# Designing a nanobody against UPF0102 protein UW94_C0012G0019

The target is UPF0102 protein UW94_C0012G0019, from the Parcubacteria group.

Target sequence: MGRRTSGGMSFFGFKTRLKSQPSNAGKLGEERAKDYLQNKGMKLVARNFGCRWGELDLIMRDDETLVIVEVRVRSSAEYGLAHETVNHKKQLKIIKATKFYIQQENWWGDVRFDVVAVVPTGEDKFSIEHIKDAFSA

Starting nanobody, numbered sequentially along the chain: QVQLQESGGGLVQAGGSLRLSCAASGNTSGIKANGWYRQAPGKEREFVAGILLGFTFYADSVKGRFTISRDNAKNTVYLQMNSLKPEDTAVYYCAALDAKTQKLYWGQGTQVTVSS

Nothing here is measured in a lab: the structures are predicted, and each effect is judged from the computed interface.

Variant 1. According to the structural model, changing the binder's Gly50 to Arg and Phe55 to His, both in CDR2, decreases binding to the target. One replacement adds a long, charged side chain, and the other makes a ring more polar. Neither the starting nanobody nor the variant is placed reliably on the target, so contacts cannot explain the result. The starting sequence remains the working design.

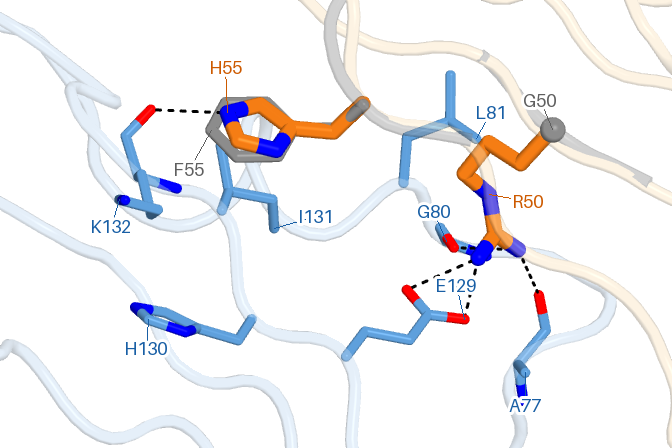
Gly50 to Arg and Phe55 to His near target Leu81, Glu129 and His130, with the old binder laid onto the new pose, old side chains gray, new ones orange and target residues blue. Only one of the repeated predictions is pictured each time, with dashes for its possible hydrogen bonds; a bond that most other predictions lack is treated as absent in the text.

Variant 2. Next come Leu97 to Phe and Asp98 to Phe in the binder's CDR3, and predicted affinity for the target worsens. The pair puts two aromatic rings side by side and removes a negative charge. With no trustworthy pose before or after, the cause stays unknown, and both replacements are dropped.

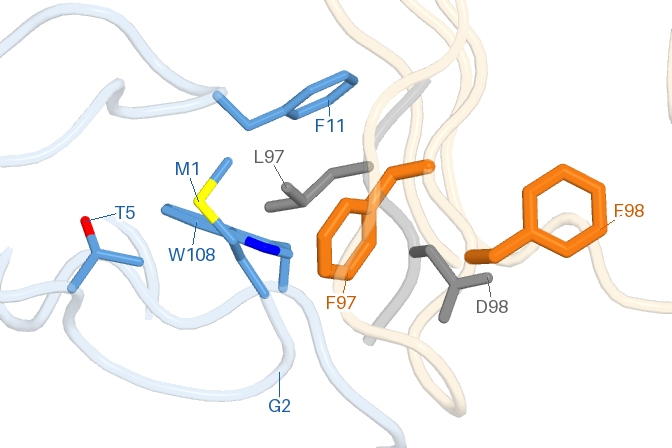
Leu97 to Phe and Asp98 to Phe, with target Thr5, Phe11 and Trp108.

Variant 3. The prediction for Lys32 to Trp in CDR1 with Ala59 to Phe in CDR2 places this binder below the working design. Large aromatic groups can bury much surface, but only where a matching surface receives them. The model again finds no dependable arrangement to interpret, and neither replacement is kept.

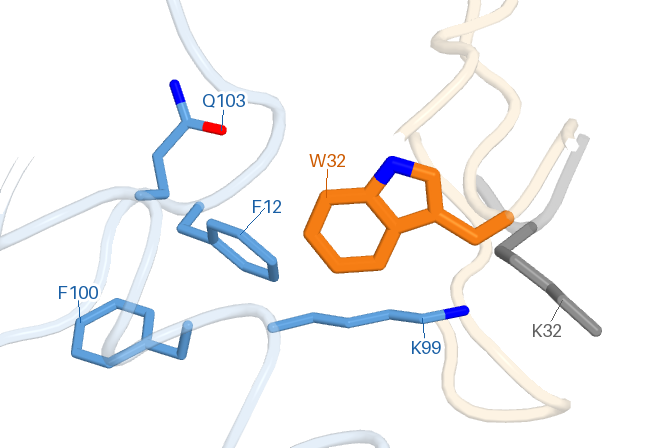
Lys32 to Trp near target Phe12, Lys99, Phe100 and Gln103, with the old binder laid onto the new pose.

Variant 4. Changing the binder's Leu53 to Val in CDR2 and Ala96 to Pro in CDR3 pushes predicted binding upward. The nanobody now has a pose that can be read, yet neither new residue touches the target consistently. Valine and proline both restrict the backbone, so they may help by shaping the loops, although their contributions cannot be separated. Both enter the working design.

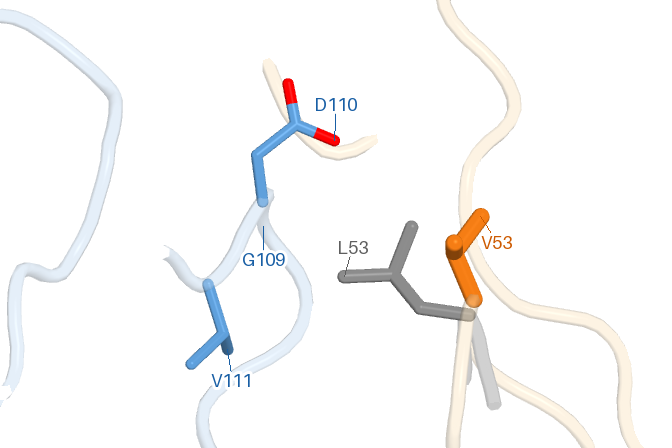
Leu53 to Val, with target Gly109, Asp110 and Val111.

Variant 5. In the structural model, Leu97 to Gly in the binder's CDR3 greatly increases binding. The leucine rests against target Phe11 and Trp108, whereas glycine only grazes that tryptophan. Contacts appear elsewhere, however: binder Lys32 meets target Gly109, binder Leu104 meets target Trp108, and binder Trp106 meets target Met9. A reasonable inference is that the leucine, despite its own contacts, keeps the surrounding surface from settling into place. Gly97 is carried forward.

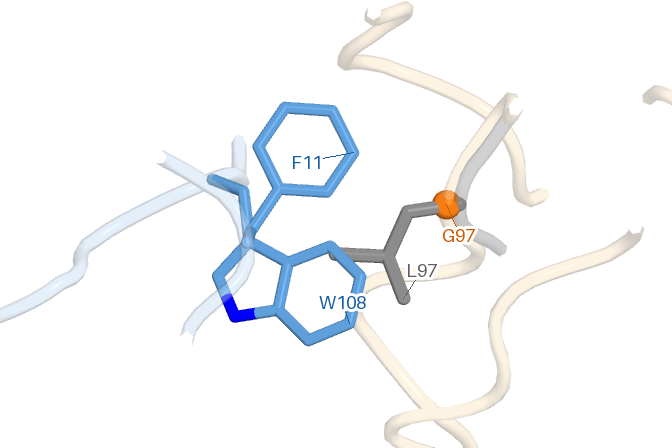
Leu97 to Gly, with target Phe11 and Trp108.

Variant 6. With Phe57 to Tyr in the binder's CDR2, predicted affinity worsens sharply. The phenylalanine nestles among target Phe12, Lys99, Ile102 and Gln103, and with tyrosine the model loses any reliable placement. The only difference is a hydroxyl at the ring's tip, which may lack room or be buried without a hydrogen-bond partner. The working design keeps Phe57.

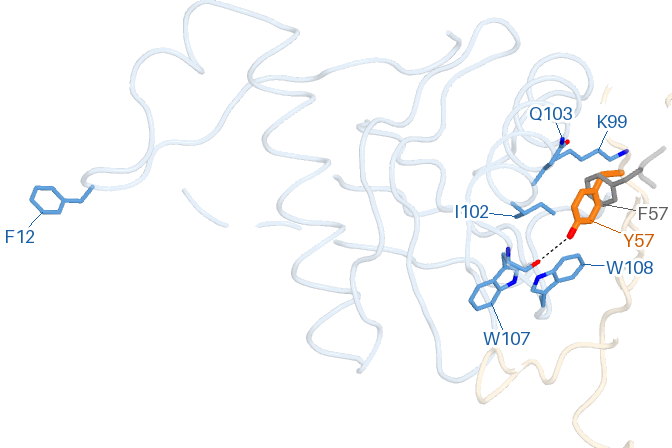
Phe57 to Tyr, with target Phe12, Lys99, Ile102 and Gln103.

Variant 7. The calculation puts a binder with Phe55 to Leu in CDR2 and Gln102 to Arg in CDR3 above the working design. The phenylalanine touches target Thr98, Lys99, Ile102, Val111, Phe113 and Ala137, of which leucine retains only Lys99 and Ala137. Where glutamine merely brushes target Trp108, arginine lies against it and hydrogen-bonds to the backbone of target Asn106. Binder Leu52 also trades target Trp108 for target Ile102 and Trp107. Arginine's flat, positive end suits an aromatic neighbor, and the smaller leucine may let CDR2 resettle, but neither can take the credit alone. Both are kept.

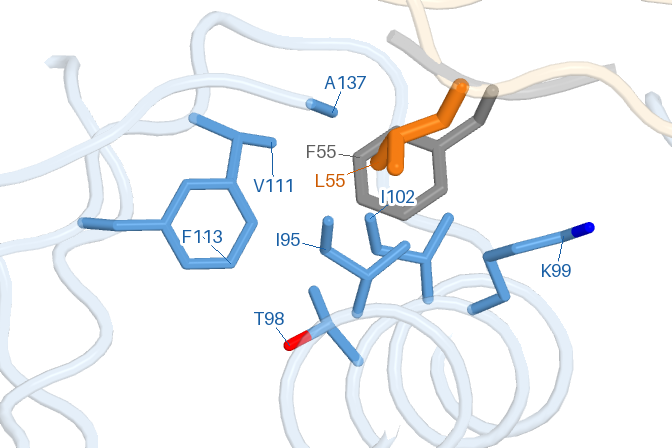
Phe55 to Leu, with target Thr98, Lys99, Ile102, Val111, Phe113 and Ala137.

Variant 8. Leu104 to Ala in the binder's CDR3 pushes predicted binding steeply downward. The leucine lies against target Phe11 and Trp108, while the alanine variant has no dependable pose. A single methyl group is probably too short to cover those two rings. Leu104 stays in the working design.

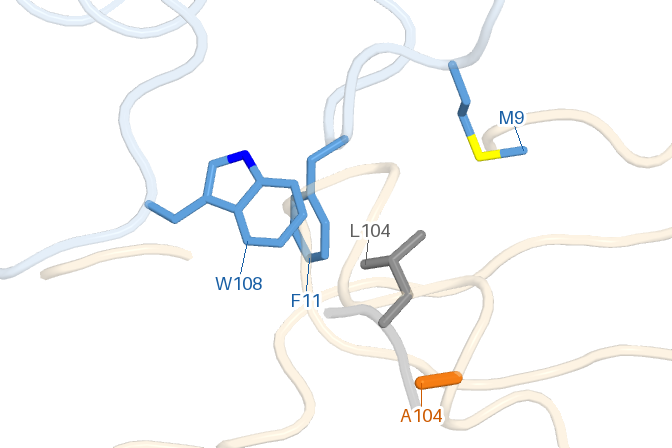
Leu104 to Ala near target Met9, Phe11 and Trp108, with the variant laid onto the earlier design's pose.

Variant 9. According to the model, changing the binder's Lys32 to Asp in CDR1 and Pro96 to Asn in CDR3 strongly decreases binding. The lysine sits against target Gly109 and Asp110, forming a salt bridge with the latter, and the proline lightly touches target Phe11. The variant cannot be placed with confidence. Turning a charge attraction into a repulsion is a plausible cause, though losing proline's rigidity may also matter. Neither replacement is kept.

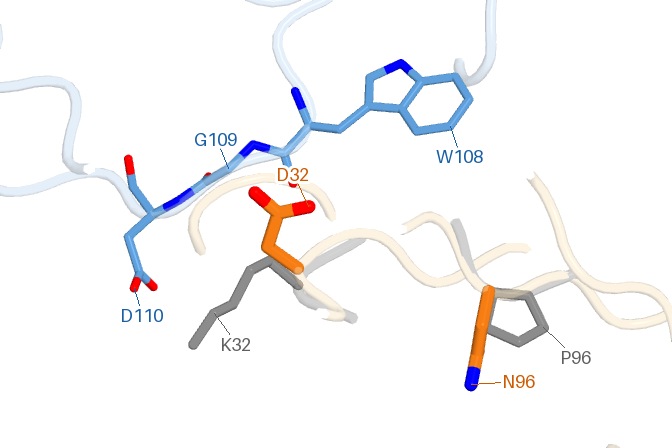
Lys32 to Asp and Pro96 to Asn, with target Trp108, Gly109 and Asp110 and the variant laid onto the earlier design's pose.

Variant 10. The binder's CDR2 takes Ile51 to Phe and Val53 to Leu, and expected affinity falls a long way. Beforehand, the isoleucine just reaches target Phe12, and the valine by now rests on target Asp110. Afterward, no convincing pose emerges. Both side chains grow, which may crowd or reshape the loop. Leucine at binder position 53 is also on the poorer side of the comparison in variant 4, but neither variant isolates it. The working design is unchanged.

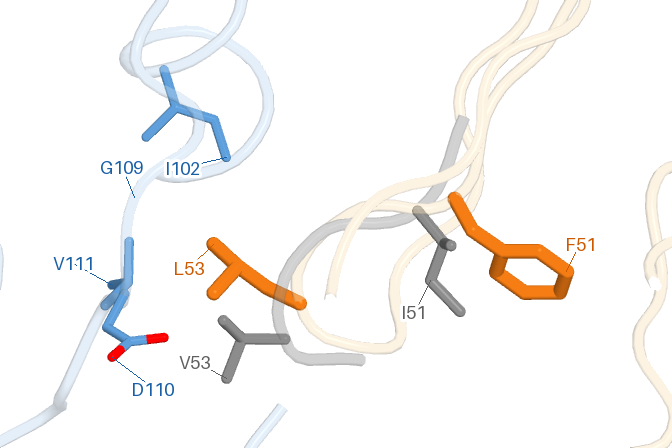
Ile51 to Phe and Val53 to Leu, with target Ile102, Gly109, Asp110 and Val111.

Variant 11. The prediction for Asn34 to Leu in CDR1 with Arg102 to Lys in CDR3 places the binder far below the working design. Binder position 34 swaps a faint contact with target Phe11 for one with target Trp108. Lysine makes no lasting contact, giving up arginine's hydrogen bond to target Asn106 and its packing against target Trp108. The pose also shifts: binder Leu52 gains target Trp108, but binder Ala33 and Tyr37 lose target Phe11, and binder Phe47 loses target Phe12. Positive charge alone may not substitute for arginine, although the new leucine could equally drive the shift. Both replacements are dropped.

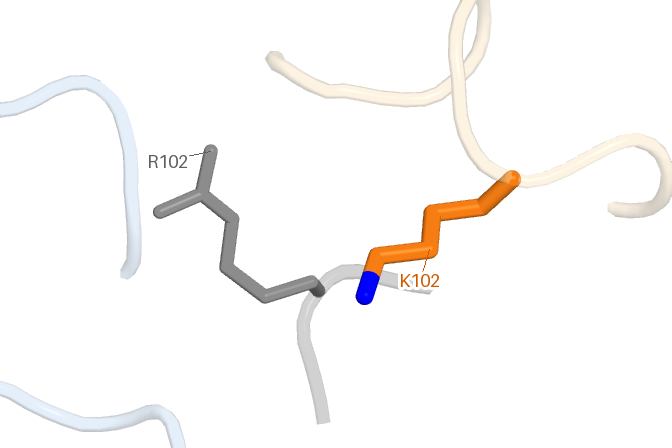
Arg102 to Lys, with the old binder laid onto the new pose and no target residue near enough to draw.

Variant 12. Together, Gly97 to Asp and Asp98 to Met in the binder's CDR3 push modelled binding far downward. The glycine skims target Phe11 and Trp108, the original aspartate skims only that tryptophan, and the variant finds no reliable pose. Adding bulk and charge at binder position 97, beside two aromatic rings, is probably costly, though the methionine may contribute. Neither is carried forward.

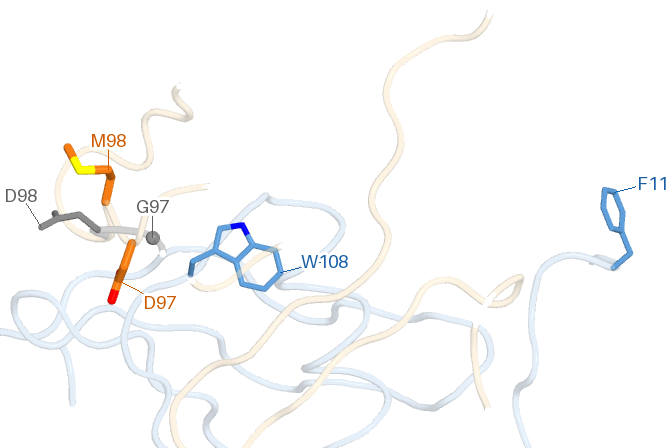
Gly97 to Asp and Asp98 to Met, with target Phe11 and Trp108.

Variant 13. The structural model indicates that Ala33 to Pro in the binder's CDR1 greatly decreases binding. The alanine fits against target Phe11 and Trp108, and with proline the placement becomes uncertain. Proline adds bulk, removes a backbone hydrogen-bond donor and constrains the chain, any of which could spoil a close fit. The binder keeps Ala33.

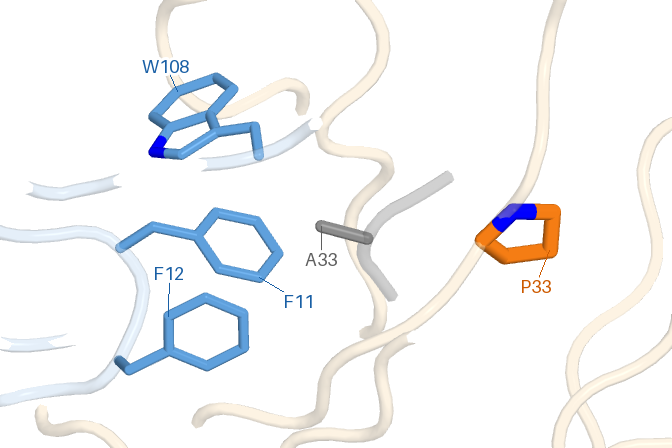
Ala33 to Pro near target Phe11, Phe12 and Trp108, with the variant laid onto the earlier design's pose.

Variant 14. With Leu52 to Phe in CDR2 and Pro96 to Ile in CDR3, the binder's predicted affinity worsens severely. The leucine is tucked among target Phe12, Ile102 and Trp107, while the proline has only a glancing contact with target Phe11. The variant yields no trustworthy pose. A rigid ring may not fit the leucine's space, or CDR3 may depend on its proline, which variant 9 also removes. Both replacements are set aside.

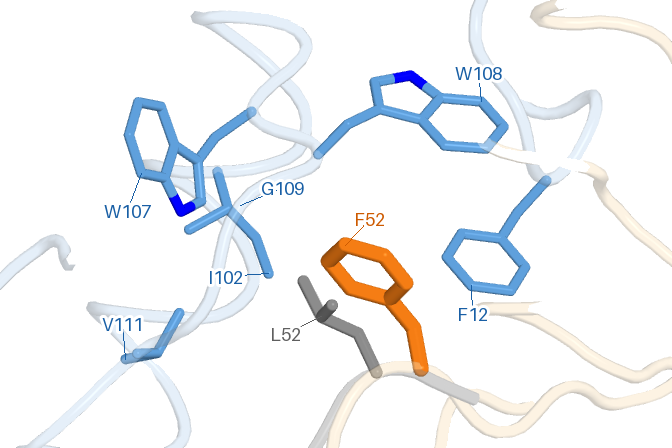
Leu52 to Phe, with target Phe12, Ile102, Trp107, Trp108 and Val111.

Variant 15. The calculation ranks a binder with Lys32 to Arg in CDR1 and Val53 to Ser in CDR2 above the working design. Arginine preserves lysine's contacts with target Gly109 and Asp110, including the salt bridge. Where valine rests on target Asp110, serine lies against target Val111 and hydrogen-bonds to its backbone. Binder Leu52 also gains target Trp108, and binder Leu55 gains target Val111. The new hydrogen bond may help seat CDR2, but the two replacements are tested only together. Both are kept.

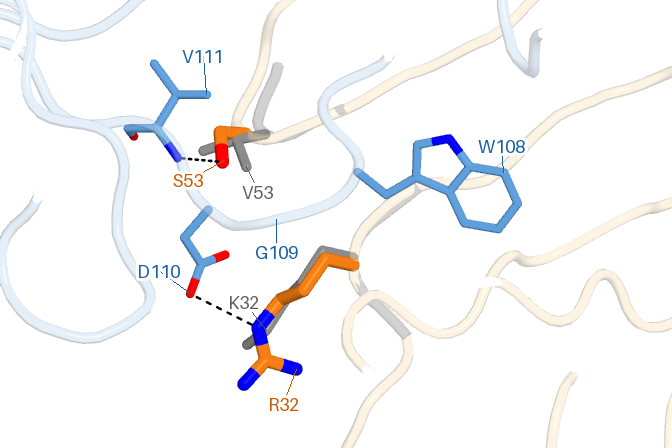
Lys32 to Arg and Val53 to Ser, with target Trp108, Gly109, Asp110 and Val111.

Variant 15 is the best design overall, with a confidently modelled interface and predicted binding far above that of the start. It carries Lys32 to Arg, Leu53 to Ser, Phe55 to Leu, Ala96 to Pro, Leu97 to Gly and Gln102 to Arg.

Final sequence: QVQLQESGGGLVQAGGSLRLSCAASGNTSGIRANGWYRQAPGKEREFVAGILSGLTFYADSVKGRFTISRDNAKNTVYLQMNSLKPEDTAVYYCAPGDAKTRKLYWGQGTQVTVSS

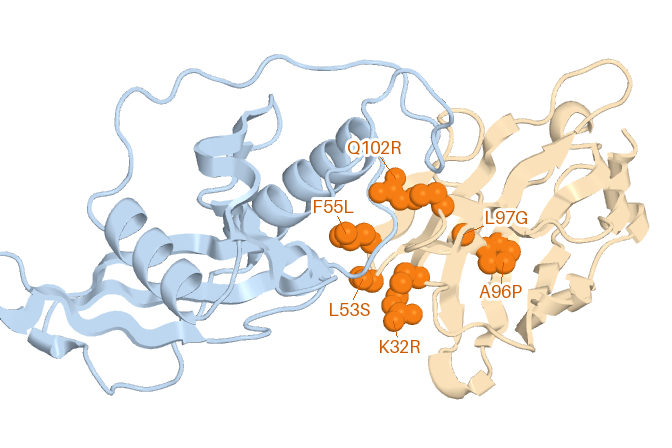
The whole final complex, with the target pale blue, the binder pale orange and the side chains that differ from the start as orange spheres.

The predictions favor closely fitted nonpolar side chains around the target's aromatic loop residues Phe11, Phe12, Trp107 and Trp108, and along its helix at Lys99 and Ile102. On the binder, this means a small alanine at 33, leucines at 52, 55 and 104, and phenylalanine at 57. Glycine at binder position 97 appears to leave room for that fit, perhaps helped by proline at 96. The binder's framework also takes part: Tyr37 hydrogen-bonds to the backbone of target Phe11, and Phe47 lies against target Phe12 and Gly13.

Around this core, the favored binder has a positive side chain at 32 for target Asp110, a serine at 53 for the backbone of target Val111, and an arginine at 102 against target Trp108. In the final model that last arginine sits near the like charge of target Arg4, a possible drawback, and no longer shows its hydrogen bond to target Asn106. These three preferences, like those at binder positions 52, 55 and 96, rest on paired replacements and are less certain.

The predictions argue most clearly against proline at binder position 33, tyrosine at 57, leucine at 97 and shortening 104 to alanine. More tentatively, they disfavor negative charge at 32 or 97 and added bulk at 51 to 53.